Engineer: How does a nanobody grip a site where acidic side chains sit among hydrophobic patches on helices and loops? The target is the HTH-type transcriptional regulator MhqR.

Target sequence: MSHKVTNQTLATQRVRLWLHMLKAVRTVESALRERLRKHFEMTLPRFDVMATLYAVPEGLRMTELSEQLVVSSGNVTGIVEKLVEDGLVERQSMENDRRAHLVKTTDKGRKLMEEATTAHRAWVDELLNEVSEPDVARAISIMLDIRHAPRG

Starting nanobody: EVQLVESGGGLVQPGGSLRLSCAASGFTPGSSKLGWFRQAPGQEREFVAAIILSSGPTDYSDSAEGRFTISRDNAKNTVYLQMNSLKPEDTGVYFCARRPIMIYYLDIYVWGQGTQVTVSS

Predicted structure:
């Protein structure tokens, strides 16, 4: 029996891992999406932007914000425009470059996100409550290895 | 790995000035927040000042605003804290800290070893 069978078996298990990762993400994401909508009338892309800005009261350029988003892919400019309209985010001209703007939370936005981040942390903790502390640590390590793997 | 090395602490009289330095290594320049925290004996660490390395925006605690200035030298990967009009209440260990922006609201910091600042007559 050649070693081809062993390689195909590992390759098959890696495909299974990928499919389970995809389904796990969809399950958790769906639960978070519903809870954000129910408790805060907030979509997941809006939460993504607001949570990122909440951590950086100093403000971010649009390009910096776009690079740091976890979930959102697409019209970040449109999401920010809606947040500005709702009074949750503001634009501020940079002193050194009047064409460059920082995006940052307003006091209203910060107050909302104090509540929303507290709830989000509790929801994620609950949704993952069957994953033990050692398994959380190992899973994080595995995800980081996947994200930082050489492209060669 | 990320490493932060503070320097510039010391003993100074009230009203005096000090300049702290934080030499940073082990990460690619980009959207990172570097800052200073301080800790008096028996107290928890408290925020002093922060700067966004890529674009320069700053933030200060109420006690630091007007007296302290945070700045950066990206060529040297170094962040500075200029402390003027020092008061005995500013006494403590000053820590440099780095926070990746991409971790949402999570308070996960890499800390330096700290440098002692003592303000007394």
């Amino acid at each position: 029996m050649s070693h081809k069978v062993t390689n195909q078996t590992l390759a098959t298990q890696r495909v299974r891992l990928w499919l389970h990762m995809l389904k796990a993400v969809r399950t958790v994401e769906s639960a978070l999406r519903e809870r954000l909508r129910k408790h805060f009338e907030m979509t997941l892309p809006r939460f993504d932007v607001m949570a990122t800005l909440y951590a950086v009261p100093e403000g971010l350029r649009m390009t910096e914000l776009s690079e740091q988003l976890v979930v959102s892919s697409g019209n970040v400019t449109g999401i920010v425009e809606k947040l500005v309209e709702d009074g949750l985010v503001e634009r501020q001209s940079m002193e050194n470059d009047r064409r460059a703007h920082l995006v940052k939370t307003t006091d209203k936005g910060r107050k909302l996100m104090e509540e929303a981040t507290t709830a989000h942390r509790a929801w994620v903790d609950e949704l993952l409550n069957e994953v033990s502390e050692p398994d959380v640590a190992r899973a994080i390590s595995i995800m980081l290895d996947i994200r930082h793997a050489p492209r060669g | 790995e990320v490493q932060l090395v503070e320097s510039g602490g010391g003993l100074v009289q009230p009203g005096g000035s000090l300049r702290l330095s934080c030499a940073a290594s082990g990460f690619t320049p980009g959207s990172s927040k570097l800052g200073w925290f301080r800790q008096a004996p028996g107290q928890e660490r408290e925020f002093v000042a922060a700067i966004i390395l890529s674009s320069g925006p700053t933030d200060y605690s109420d006690s630091a605003e007007g007296r302290f200035t945070i700045s950066r030298d990206n060529a040297k990967n170094t962040v500075y804290l200029q402390m003027n009009s020092l008061k005995p209440e500013d006494t403590g260990v000053y820590f440099c800290a780095r926070r990746p922006i991409m971790i949402y609201y999570l308070d996960i910091y890499v800390w330096g070893q700290g440098t002692q600042v003592t303000v007394s007559s």

Analyst: It has to cover the nonpolar surface while accommodating the nearby charges. Every structure and outcome here is a prediction, with no measured affinity behind it. Numbering is sequential along each chain, not by an antibody scheme.

Engineer: Take binder serine 54 to lysine, in CDR2. The serine hydrogen-bonds to target Glu64. Is that positive, negative or null for affinity?

Analyst: Positive, by prediction. Lys54 gives up that bond and only grazes target Glu64 and Glu67, but its positive charge may suit this acidic patch. This candidate becomes the current lead.

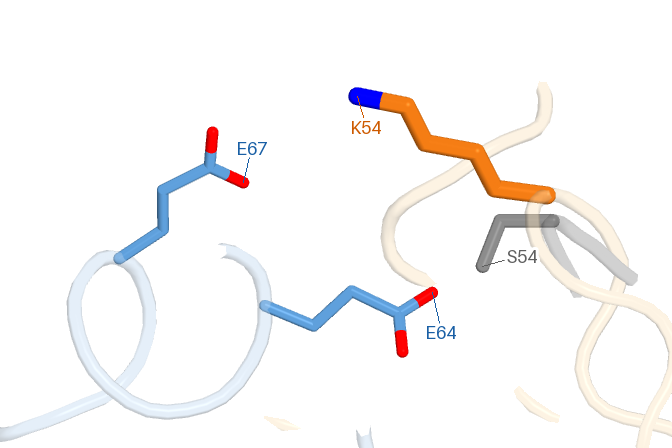
Binder serine 54 to lysine, with the old side chain gray, the new one orange, and target Glu64 and Glu67 blue. These views use one predicted model apiece and draw its polar contacts as dashes; the text follows the consensus of the predictions, so the two can differ.

Engineer: In CDR3, binder Tyr105 rests against target Phe47, Tyr54, Thr117, His120 and Arg121, hydrogen-bonding to His120 and the Arg121 backbone. Does tyrosine 105 to serine affect binding?

Analyst: It seems to: predicted binding weakens sharply, and no reliable bound arrangement emerges. Serine keeps a hydroxyl, but probably cannot reach the same partners or fill the ring's space.

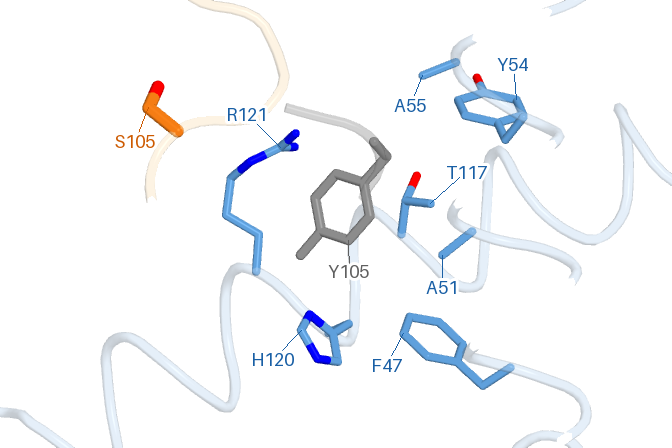
Tyrosine 105 to serine, overlaid on the lead's pose, with target residues including Phe47, Tyr54 and His120.

Engineer: Binder Thr28, in CDR1, has no consistent target contact. With threonine 28 to isoleucine, would the complex be more or less stable?

Analyst: Much more stable, as modelled. Ile28 makes no consistent contact either, but binder Ser31 now meets target Glu64 and hydrogen-bonds to Glu67 through both backbone and side chain. Meanwhile, binder Ile101 leaves target Leu60, and binder Met102 loses its backbone hydrogen bond to target Gln68. The benefit may be indirect, through a repositioned CDR1. The current lead now carries Ile28 and Lys54.

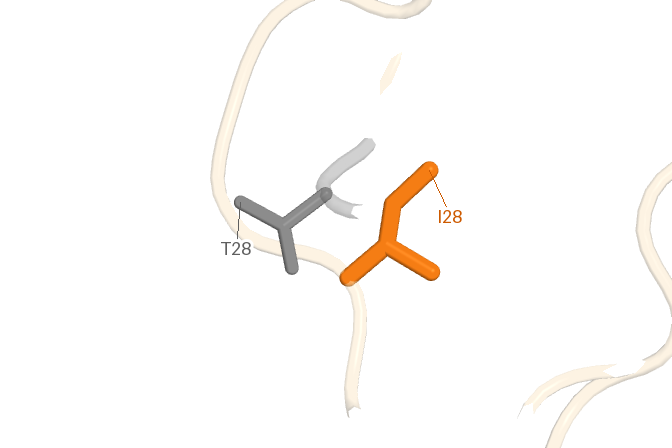
Threonine 28 to isoleucine, with no target residue near enough to draw.

Engineer: Rate threonine 58 to tyrosine, in the binder's CDR2. The threonine just brushes the target's Glu58.

Analyst: Strongly negative for predicted affinity, with no convincing placement on the target. So slight a contact hardly explains that. Threonine's branched side chain favors extended backbone and may support the shape of CDR2.

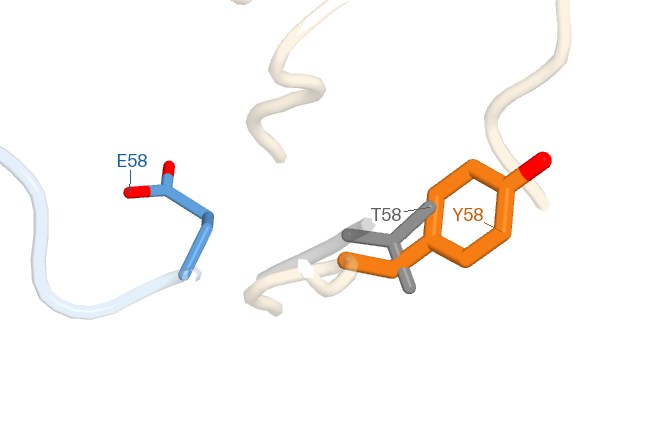
Threonine 58 to tyrosine, overlaid on the lead's pose beside target Glu58.

Engineer: Binder Ala50, also in CDR2, lightly touches that same glutamate. Tell me whether alanine 50 to tyrosine affects binding.

Analyst: It appears to: computed binding is far weaker, and the binding geometry is uncertain. A large ring may not fit where a methyl group sits at the loop's base.

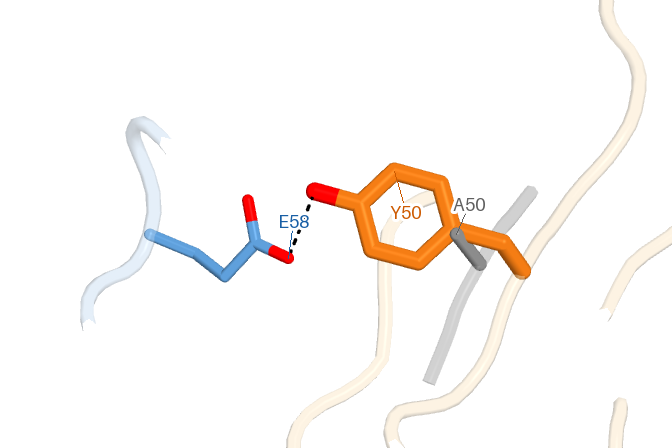
Alanine 50 to tyrosine, beside target Glu58.

Engineer: Suppose tyrosine 105 to glutamate goes into the binder, replacing the ring against target Phe47, His120 and Arg121. More or less stable?

Analyst: Far less stable in the prediction, which offers no dependable complex. Glutamate could in principle pair with arginine, but it lacks the broad aromatic face that this spot seems to need, and burying a charge is costly.

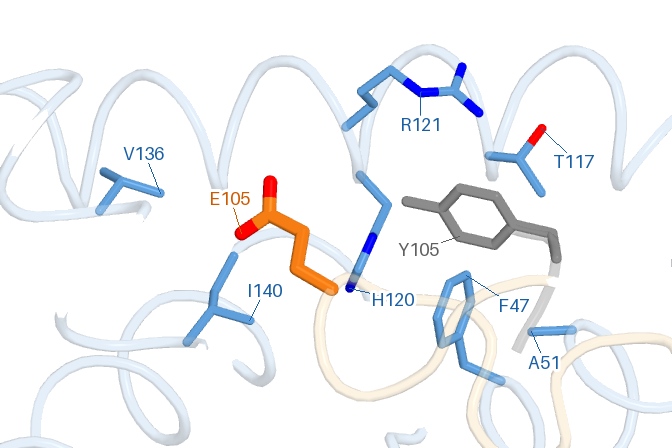
Tyrosine 105 to glutamate, overlaid on the lead's pose, with target residues including Phe47, His120 and Arg121.

Engineer: How do you rate binder tyrosine 105 to alanine, starting from the same ring contacts and hydrogen bonds?

Analyst: The expected effect is strongly negative, and the binder's position is unresolved. Alanine removes ring and hydroxyl without adding charge or bulk, which suggests that the tyrosine's own interactions matter.

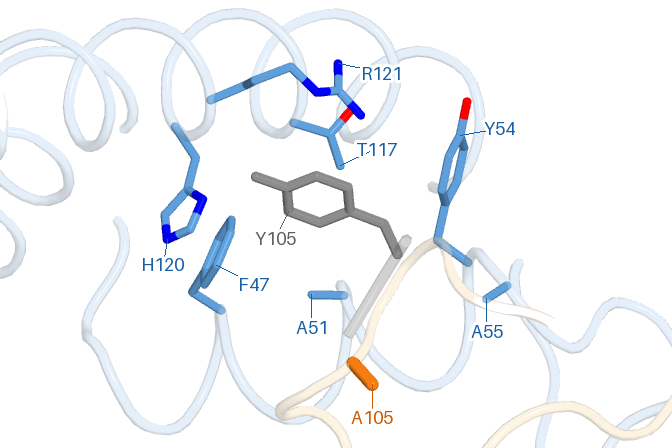
Tyrosine 105 to alanine, overlaid on the lead's pose, with target residues including Tyr54, Thr117 and His120.

Engineer: Does binder tyrosine 105 to isoleucine affect binding? It puts a branched hydrocarbon where the ring meets target Phe47 and Tyr54.

Analyst: It seems to: modelled binding falls steeply, with no trustworthy fit. Hydrophobicity alone looks insufficient. Isoleucine is shorter, is not flat, and has no side-chain group to hydrogen-bond with target His120.

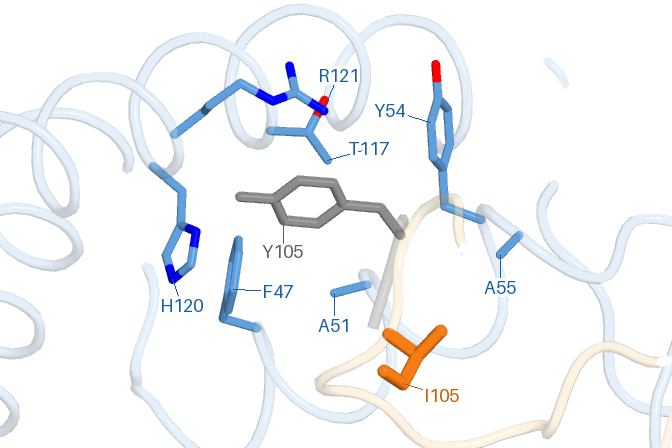
Tyrosine 105 to isoleucine, overlaid on the lead's pose, with target residues including Phe47, Tyr54 and His120.

Engineer: Binder Arg99, in CDR3, skims target Ala55, Val56 and Gln68. Would arginine 99 to methionine make the complex more or less stable?

Analyst: Much less stable, by prediction, and no clear binding mode remains. Those faint contacts don't account for it. Arginine's charge or hydrogen bonding may help organize CDR3, and methionine would preserve little of that chemistry.

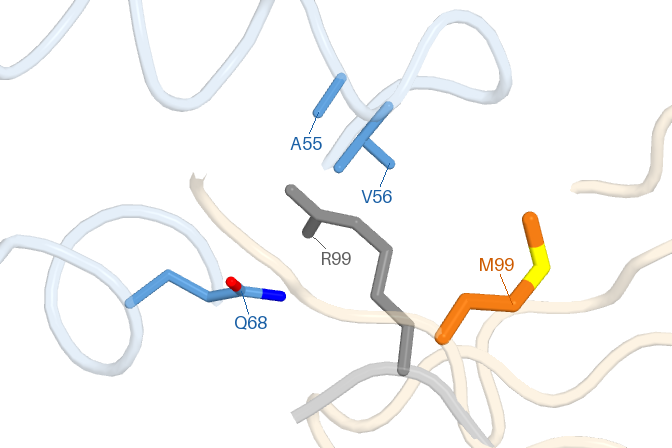
Arginine 99 to methionine, overlaid on the lead's pose near target Ala55, Val56 and Gln68.

Engineer: Rate binder threonine 58 to asparagine. Again, the threonine only brushes target Glu58.

Analyst: Strongly negative, as computed. Asn58 has no lasting target contact, the binder shifts, and its Ser31 loses the contact with target Glu64 and the hydrogen bonds to Glu67. Since both tyrosine and the much smaller asparagine fare badly, bulk alone is an unlikely cause. A structural role for threonine fits both.

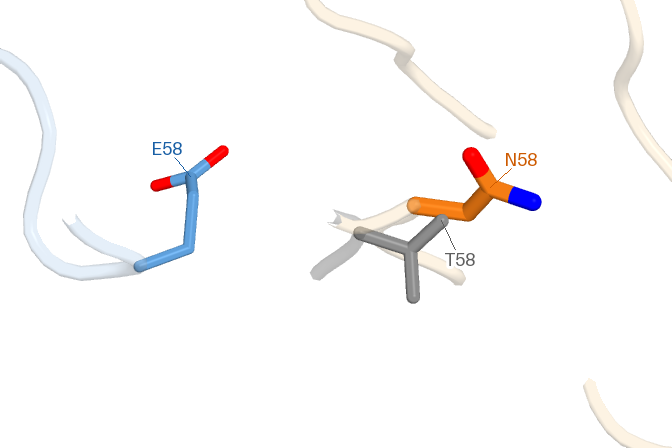
Threonine 58 to asparagine, beside target Glu58.

Engineer: Binder Pro100 sits in CDR3 without regularly touching the target. Tell me whether proline 100 to glycine affects binding.

Analyst: It appears to: predicted binding is much weaker, with no well-defined complex. Direct contacts offer no explanation. Proline restricts the backbone while glycine frees it, so the loop may lose the shape that presents its tyrosines.

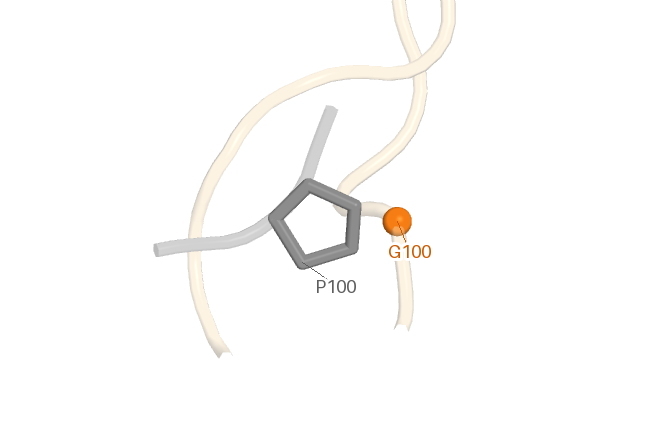
Proline 100 to glycine, with no target residue near enough to draw.

Engineer: With tyrosine 105 to leucine replacing the binder's ring beside target Phe47, Thr117 and His120, is the complex more or less stable?

Analyst: Far less stable, as modelled, again without a credible placement. Even a large aliphatic side chain does not substitute. Together, the replacements suggest a need for tyrosine's flat surface and distant hydroxyl, though they don't separate those contributions.

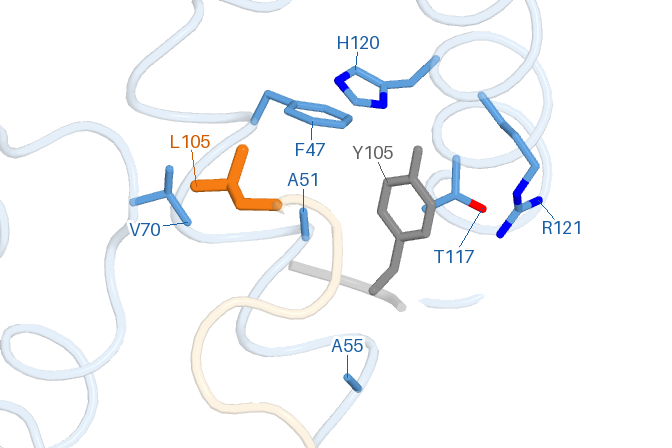
Tyrosine 105 to leucine, overlaid on the lead's pose, with target residues including Phe47, Val70 and His120.

Engineer: In the current lead, Ile101 of CDR3 leans on target Gln68. Is isoleucine 101 to serine positive, negative or null?

Analyst: Negative, the prediction says. Ser101 holds no steady contact. Binder Met102 trades target Gln68 for Arg147, binder Tyr105 loses target Tyr54, and binder Ser31 loses its backbone hydrogen bond to target Glu67. Isoleucine's nonpolar bulk may help seat the surrounding interface.

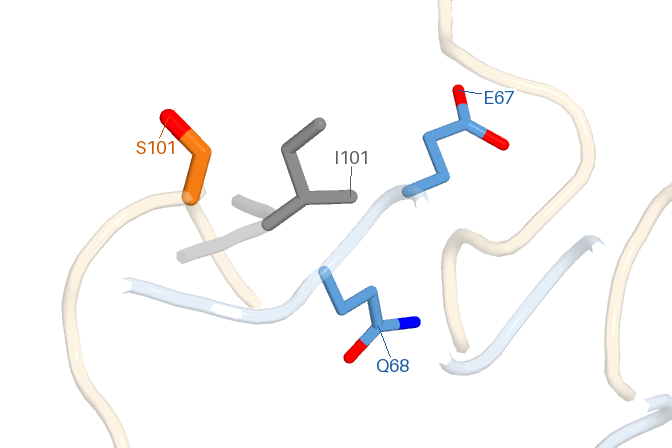
Isoleucine 101 to serine, near target Glu67 and Gln68.

Engineer: Does binder proline 100 to tyrosine affect binding? The proline, as before, has no regular partner on the target.

Analyst: It seems to: expected binding drops greatly, and the bound orientation is unclear. With both glycine and tyrosine disfavored, the likeliest common cause is losing proline's backbone constraint.

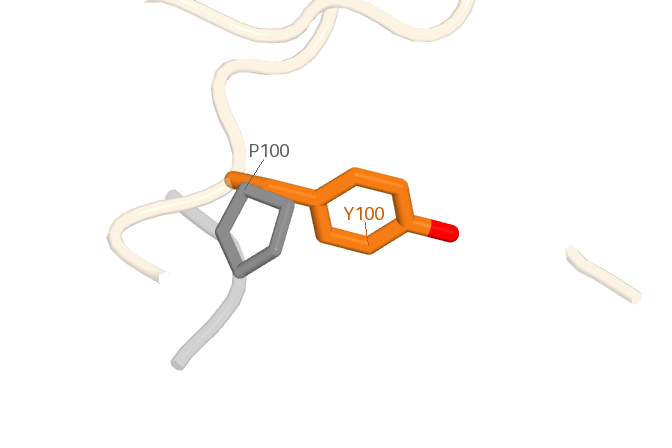
Proline 100 to tyrosine, with no target residue near enough to draw.

Engineer: Binder Ile52, in CDR2, lies against target Val56, Glu58 and Leu60. Would isoleucine 52 to asparagine leave the complex more or less stable?

Analyst: Much less stable, by prediction, with no reliable structure to read new contacts from. Asparagine is roughly similar in size, but its polar amide is probably a poor match for the valine and leucine of this target loop.

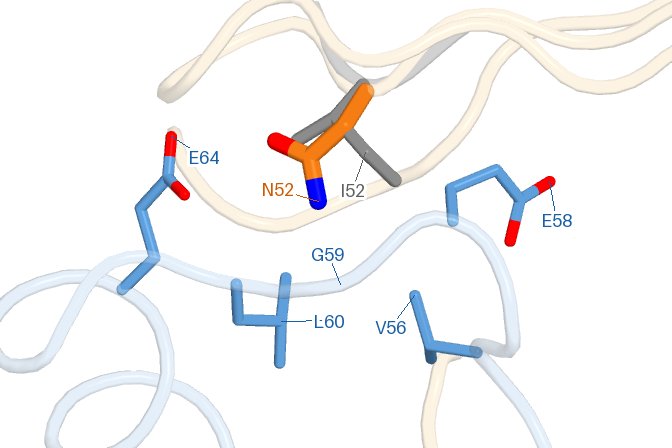
Isoleucine 52 to asparagine, overlaid on the lead's pose, with target residues including Val56, Glu58 and Leu60.

Engineer: Which candidate ranks highest overall?

Analyst: The one with the mutations serine 54 to lysine and threonine 28 to isoleucine. Its predicted binding is far better than the starting design's, with moderate confidence in the interface.

Final sequence: EVQLVESGGGLVQPGGSLRLSCAASGFIPGSSKLGWFRQAPGQEREFVAAIILKSGPTDYSDSAEGRFTISRDNAKNTVYLQMNSLKPEDTGVYFCARRPIMIYYLDIYVWGQGTQVTVSS

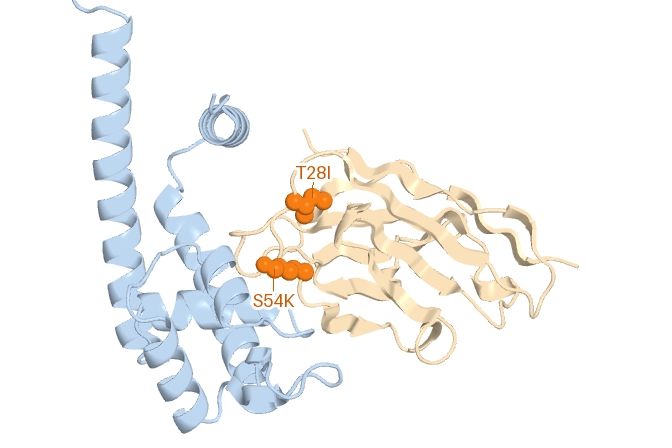
The whole final complex, with the target pale blue, the binder pale orange, and the changed side chains, Ile28 and Lys54, as orange spheres.

Engineer: So what does this target want from a binder?

Analyst: The predictions favor aromatic side chains against its helices. Binder Tyr105 combines ring packing with hydrogen bonds to target His120 and the Arg121 backbone. Binder Tyr104, which is not varied, covers target Phe47, Asp48, Ala51, Val70 and His120.

Along the target's loop, they favor hydrophobic Ile52 on the binder, while binder Lys33, also unvaried, forms a salt bridge with target Glu58. Near target Glu64 and Glu67, binder Ser31 and Ser55 supply hydrogen bonds, and lysine is preferred to serine at binder position 54, despite target Arg61 nearby.

They also favor binder residues with little or no contact: Ile28, Ala50, Thr58, Arg99 and Pro100, which may shape the loops. Avoid small, acidic or aliphatic replacements for binder Tyr105, small polar ones for Ile52 and Ile101, and a bulky ring at position 50, and don't assume that a residue is free to change because it hardly touches the target.